Q: The target is UPF0235 protein ACP_2305 from Acidobacterium capsulatum. Its site mixes greasy side chains with charged ones and exposed loop backbone, so a binder must cover the greasy parts without stranding polar groups.

The target sequence is MIPAGLVRETPTGAVLAVRVTPRASRSSFQGVLEKEGQTMLRVALHAPPIDGRANEELLDFLARQLDLPGSSLEIIRGLQSREKLVRMTGMSVKELESLLLPLLRRFLTAQA

The starting binder, a 64-residue minibinder, is MSRIFRRRFRDPEEAYRAYREWKRRYGGADPAALRSIFLRQLRRRGYSPEFIERLARKMRRGEQ

The predicted pose of the binder on its target:
């Protein structure tokens, strides 16, 4: 089950909260961060945080992982921050959560 | 753009087989949500309403 607050509904599409760690060895999901009622998806990116490089890589990475056209994703808040909101245009919360579940499953359930 | 949505499907049966393969990676997800996502992408690619409706009927039957 996707944690409450990670994804939010808006009139133009579901919005995903992300926390970016730039200059990683490769792009990858790192888990979910919950702090003081804020839930964010941790994403490591290879790109440095300059001239929009990390932002471009974030959107490309998410589009590839979710199997969506890149044009349907947009950073709507946090262009200059490690904490960002990304909108998936036209997508409902249920739809976005359905795509995220297999990608995040190992971070969301207790291991035996 | 996703590899599967770059393909051009000749008929709804071919699209349905591709959809079944595509959705396997989303085990545990709501089937209605997966159907909605796939059909929206095909609509954006210009498939006719008739094609979409025929595909949707196949998808719903497979969910019973």
């Amino acid at each position: 089950m996707i944690p409450a607050g990670l994804v939010r509904e808006t009139p133009t599409g579901a919005v995903l909260a992300v926390r970016v760690t730039p200059r990683a060895s490769r792009s990858s999901f790192q888990g979910v961060l919950e702090k003081e009622g804020q839930t964010m998806l941790r994403v490591a990116l290879h790109a440095p945080p300059i001239d929009g490089r990390a932002n471009e890589e974030l959107l490309d990475f998410l589009a590839r992982q979710l199997d969506l056209p890149g044009s349907s994703l947009e950073i709507i808040r946090g262009l200059q921050s490690r904490e960002k909101l990304v909108r998936m245009t036209g997508m409902s919360v249920k739809e976005l959560e359905s795509l995220l579940l297999p990608l995040l499953r190992r971070f969301l359930t207790a291991q035996a | 753009m996703s590899r599967i949505f770059r393909r051009r499907f000749r008929d709804p049966e071919e699209a349905y087989r591709a959809y079944r393969e595509w959705k396997r990676r989303y085990g545990g997800a709501d089937p209605a949500a997966l159907r909605s996502i796939f059909l929206r992408q095909l609509r954006r690619r210009g498939y006719s309403p008739e094609f979409i409706e025929r595909l949707a009927r196949k998808m719903r039957r497979g969910e019973q």

How do they meet?

A: The binder's helix 2 lies against target E95, L99 and P69, while binder S2, W22 and R25 gather around target D67. All structures and binding changes here are computed predictions, not measurements. Each trial edits the template, meaning the best binder so far.

Q: Is binding impaired by L34K?

A: Yes, it is predicted to be impaired. L34, in helix 2, only grazes target S98 and L99, and with lysine the binder has no reliable placement. So little contact hardly explains the loss; perhaps leucine supports the binder's own fold.

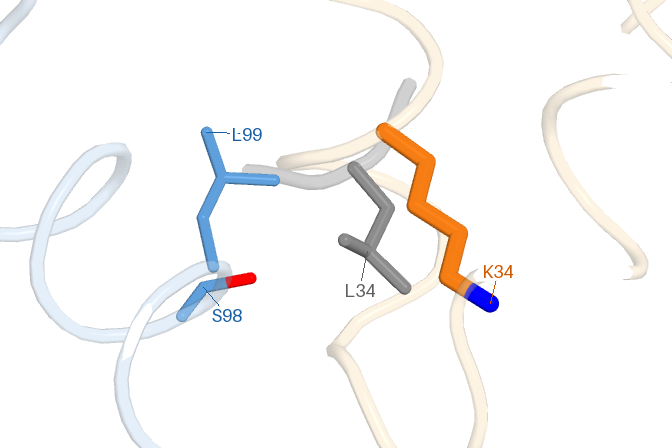
L34K beside target S98 and L99, with the old side chain gray, the new one orange and target residues blue. Each close-up shows one of several predicted models, with close polar atoms joined by dashes; some don't hold up in repeat predictions, and the text doesn't count them.

Q: Does Y26P help or hurt?

A: It helps predicted binding and enters the template. The loop tyrosine rests on target L99 and P102, whereas proline just brushes P102. Elsewhere, binder F5 gains contact with target P69 and binder W22 with the backbone of target D67, while binder R25 and D30 lose salt bridges and R44 a hydrogen bond. Proline may stiffen the loop and reseat the binder.

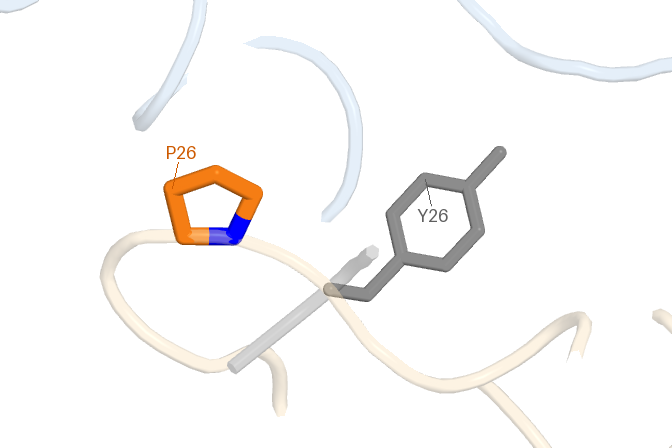
Y26P, with the old binder laid onto the new pose and no target residue close enough to draw.

Q: What does R40K do to the strength of the complex?

A: It strengthens the modelled complex and is carried forward. At this helix 2 position, both residues form a salt bridge with target E95 and a hydrogen bond to the backbone of target G90. Lysine also lies against E95, where arginine lies against G90. Its smaller charged tip may fit better between the two.

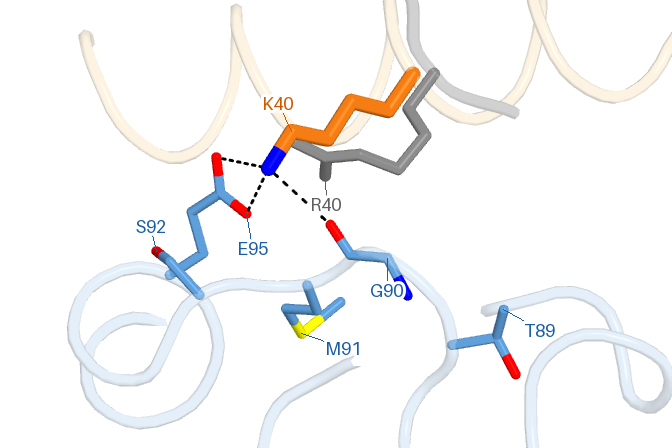
R40K with target T89, G90, M91, S92 and E95.

Q: How does M1I/P26G look for binding?

A: Very poor; predicted binding deteriorates sharply. In the template, the terminal M1 sits on target P69 and P26 skims target P102; the variant finds no dependable pose. Glycine may loosen the loop, but either edit could be responsible.

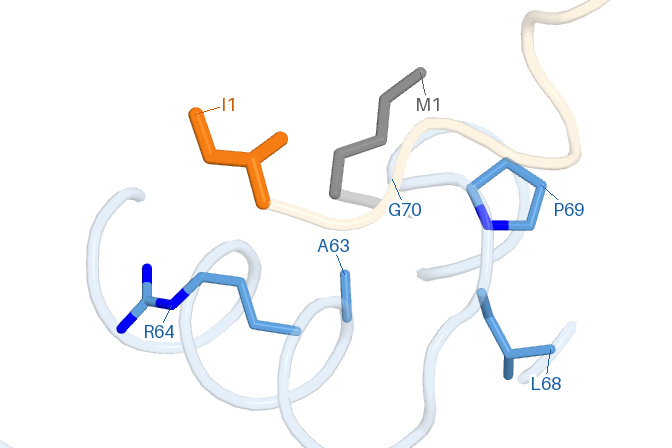
M1I laid onto the earlier design's pose, with target A63, R64, L68, P69 and G70.

Q: Would you expect K40M to destabilise the binder–target complex?

A: Yes, severe destabilisation is predicted, with no trustworthy pose. Methionine has roughly lysine's reach but can neither pair with target E95 nor donate a hydrogen bond to target G90. That suggests the charged tip matters more than length alone.

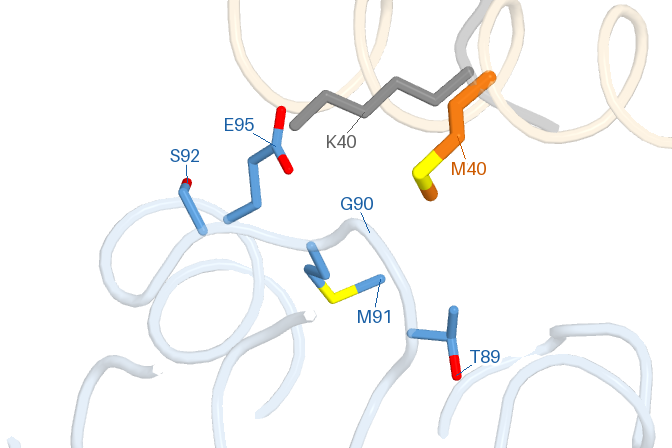
K40M with target T89, G90, M91, S92 and E95.

Q: Is binding impaired by F5Y/D30E?

A: Yes, heavily, in the prediction. Both are loop positions: F5 covers target P69, and D30 lightly touches target S98. After adding a hydroxyl to one and lengthening the other, the binder cannot be placed with confidence. The two effects cannot be separated.

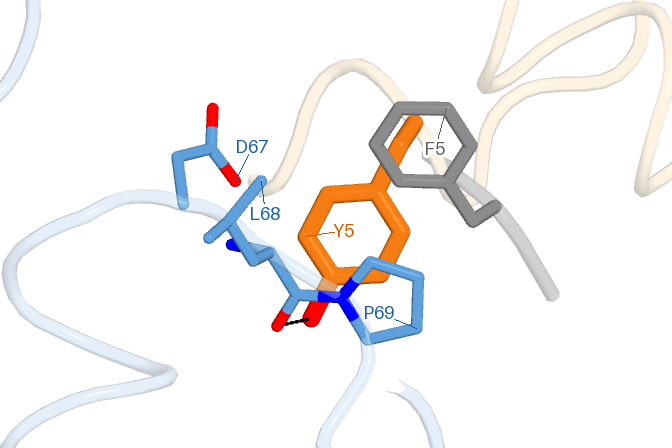
F5Y with target D67, L68 and P69.

Q: Does I52V help or hurt?

A: Neither; predicted binding is about the same, and the template keeps isoleucine. This helix 3 position makes no lasting target contact with either residue. Binder F5 picks up target L68 and binder A29 picks up target S98, without evident benefit.

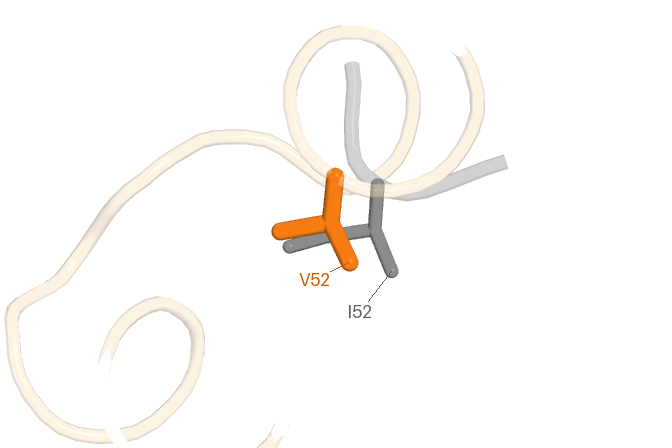
I52V, with no target residue close enough to draw.

Q: What does S36Y do to the strength of the complex?

A: It greatly weakens the predicted complex. S36, in helix 2, hydrogen-bonds to target E95, and the tyrosine variant has no convincing pose. Tyrosine also has a hydroxyl, but on a large ring that probably overshoots E95 and crowds the interface.

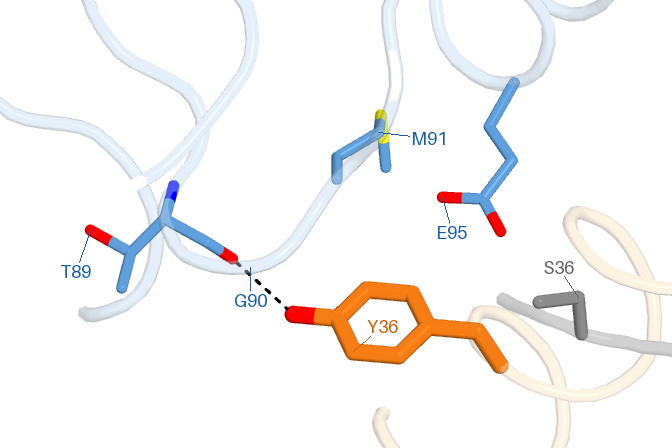
S36Y with target T89, G90, M91 and E95.

Q: How does F5W/R44M look for binding?

A: Promising: predicted binding improves, and both edits join the template. Phenylalanine contacts target P69; tryptophan spans L68 and P69 and hydrogen-bonds to the D67 backbone, as its ring NH allows. In helix 2, M44 keeps arginine's contact with target T89 but not S72. Binder S2 trades packing on target D67 and L68 for a backbone hydrogen bond to D67, and binder R25 leaves target L99. Tryptophan is a plausible contributor, though neither edit is tested alone.

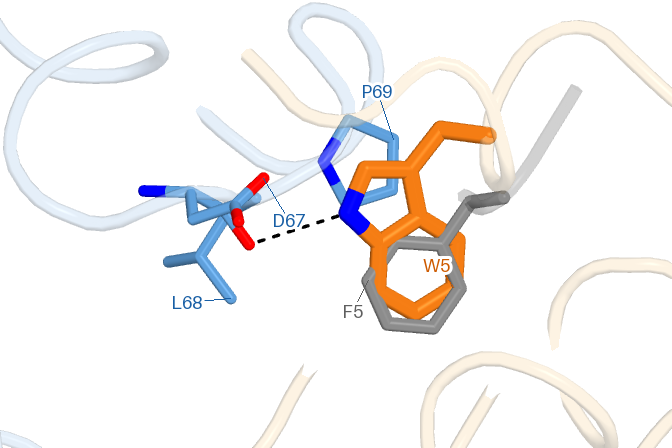
F5W with target D67, L68 and P69.

Q: Would you expect L34Q to destabilise the complex?

A: Yes, the modelled complex is much less stable. Leucine's faint contact with target L99 disappears, although binder R25 gains contact with target D67 and binder Q41 with target L68. With lysine also unfavorable here, a nonpolar residue may be needed to anchor helix 2 within the binder.

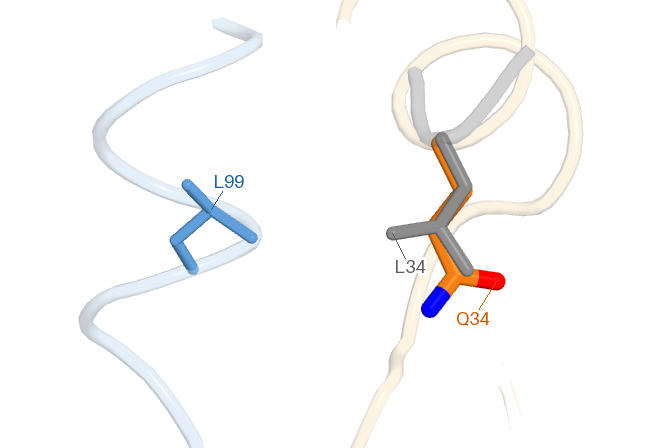
L34Q with target L99.

Q: Is binding impaired by I37H?

A: Yes, a large loss is predicted. I37, in helix 2, nestles against target M91, E95 and L99, and with histidine no reliable arrangement emerges. A flat, polar ring probably suits this largely greasy patch poorly.

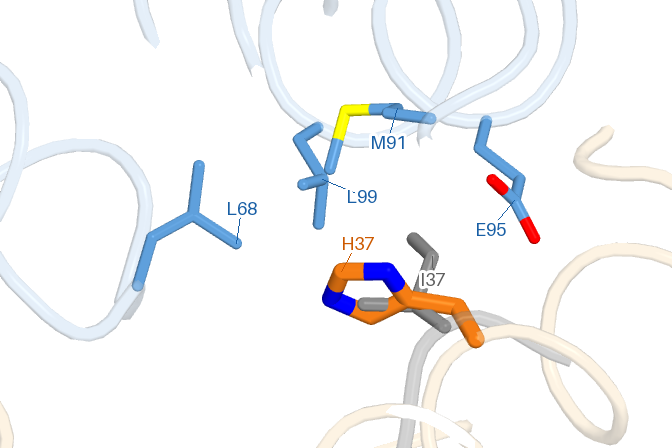
I37H with target L68, M91, E95 and L99.

Q: Does I37F help or hurt?

A: It hurts badly in the prediction, again leaving the pose uncertain. Phenylalanine is nonpolar, so polarity cannot explain both results. The space against target M91, E95 and L99 seems to suit isoleucine's compact, branched shape better than a ring.

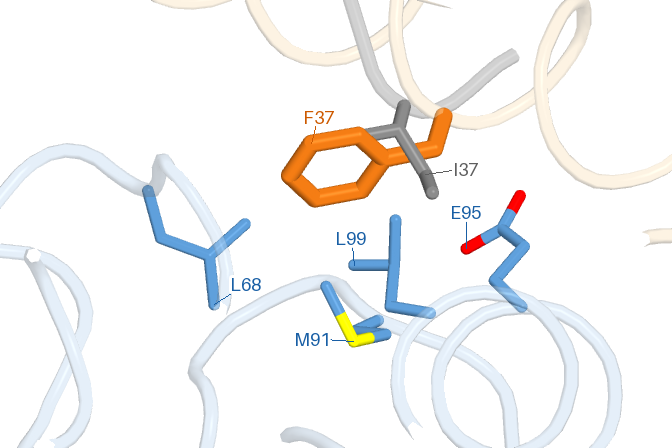
I37F with target L68, M91, E95 and L99.

Q: What does G27W/I37H do to the strength of the complex?

A: Predicted strength falls steeply, and no credible pose remains. G27 is a loop residue at the fringe of target R105. Since I37H alone is very damaging, tryptophan's own effect is unknown, except that it offers no rescue.

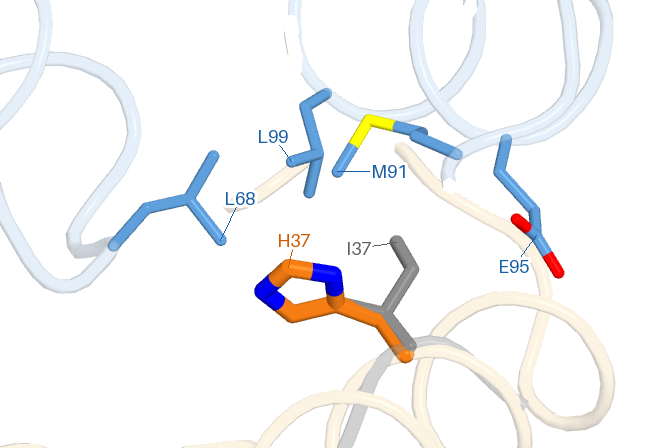
I37H laid onto the earlier design's pose, with target L68, M91, E95 and L99.

Q: How does K40A/Q41I look for binding?

A: Poor; computed binding is far weaker. Alanine gives up the salt bridge to target E95 and the hydrogen bond to target G90, which it scarcely reaches. Next along helix 2, isoleucine keeps glutamine's contact with target P69, and binder M44 gains target S72. Given K40M, losing lysine is the likelier cause, though Q41I may contribute.

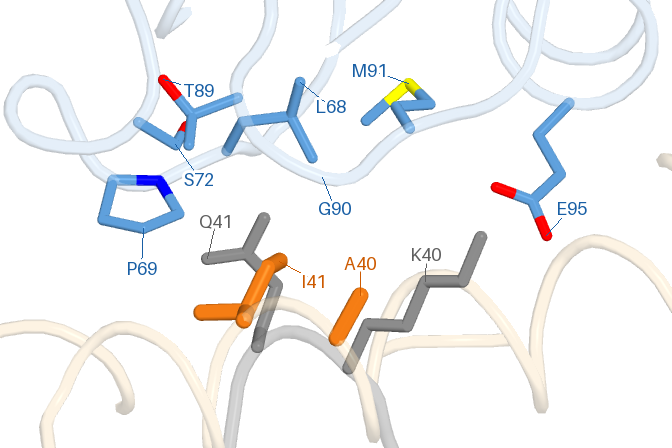
K40A/Q41I with target L68, P69, S72, T89, G90, M91 and E95.

Q: Would you expect M1V to destabilise the complex?

A: No, predicted stability stays about the same, and the template retains methionine. M1 now only brushes target A63, R64 and the stretch from D67 to G70, while valine settles on A63. This terminus appears to carry little of the interface.

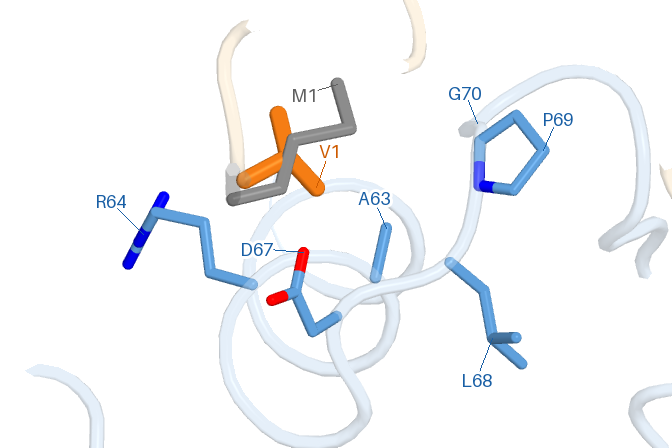
M1V with target A63, R64, D67, L68, P69 and G70.

Q: Is binding impaired by D30S/S36K?

A: Yes, predicted binding drops greatly. Position 30 loses its slight contact with target S98, and K36 hardly meets target E95, to which serine hydrogen-bonds. Binder A33 also leaves E95, while binder Q41 gains target L68. Lysine may be too long here despite its complementary charge, but D30S could share the blame.

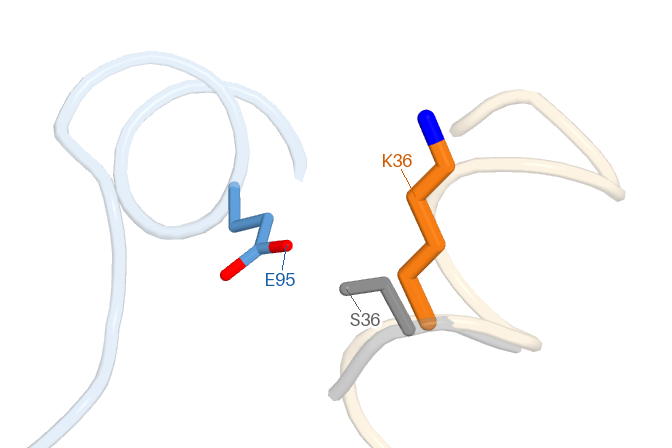
S36K with target E95.

Q: Does W5G/G28S help or hurt?

A: It hurts predicted binding severely. G5 loses tryptophan's hydrogen bond to target D67 and its cover of L68, keeping only a trace of contact with P69. Binder S2 loses its bond to D67 too. In the loop after helix 1, S28 lacks glycine's light touch on target P102. The missing ring is the more obvious suspect, but it is not isolated.

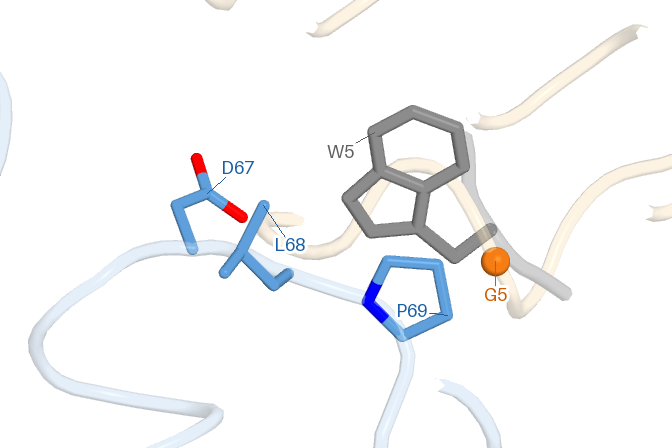
W5G with target D67, L68 and P69.

Q: What does R25L do to the strength of the complex?

A: It weakens the modelled complex greatly. R25, just after helix 1, hydrogen-bonds to the backbone of target L66, whereas leucine merely skims target D67. Leucine's side chain has no donor, which probably leaves that backbone without a partner.

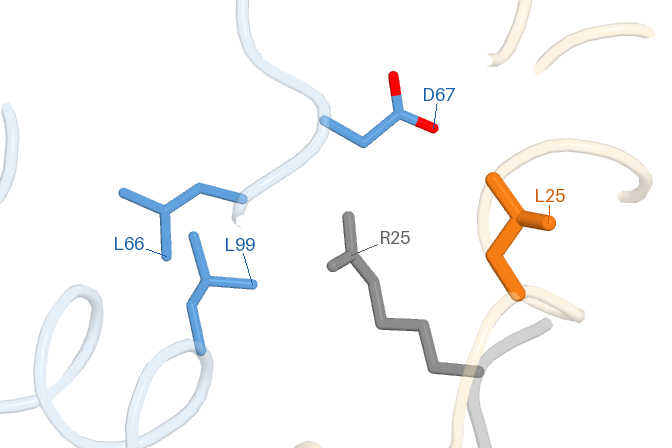
R25L with target L66, D67 and L99.

Q: Which design comes out best?

A: The template carrying F5W/Y26P/R40K/R44M, with a confidently modelled interface and predicted binding far better than at the start.

Its sequence is MSRIWRRRFRDPEEAYRAYREWKRRPGGADPAALRSIFLKQLRMRGYSPEFIERLARKMRRGEQ

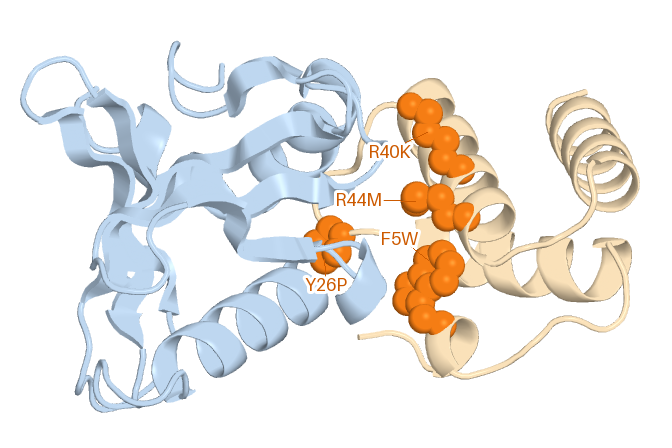
The whole final complex, with the target pale blue, the binder pale orange and side chains that differ from the start as orange spheres.

Q: What does this target want from a binder?

A: The predictions favor compact packing bordered by well-placed hydrogen bonds. In helix 2, binder I37 supplies a branched, nonpolar side chain for target M91 and L99. Small, polar S36 and positively charged K40 engage target E95, with K40 also reaching the G90 backbone. Binder Q41 and M44 add packing on target P69 and T89.

Along the target loop from L66 to P69, they favor hydrogen bonds from binder S2, W5, W22 and R25, with W5's broad ring covering target L68 and P69. Binder P26 and L34 seem to matter for shape more than contact.

The predictions argue against rings at binder position 37, bulk at 36, polar residues at 34, and removing the charged donor at 25 or 40. Binder positions 1 and 52 tolerate valine without predicted gain.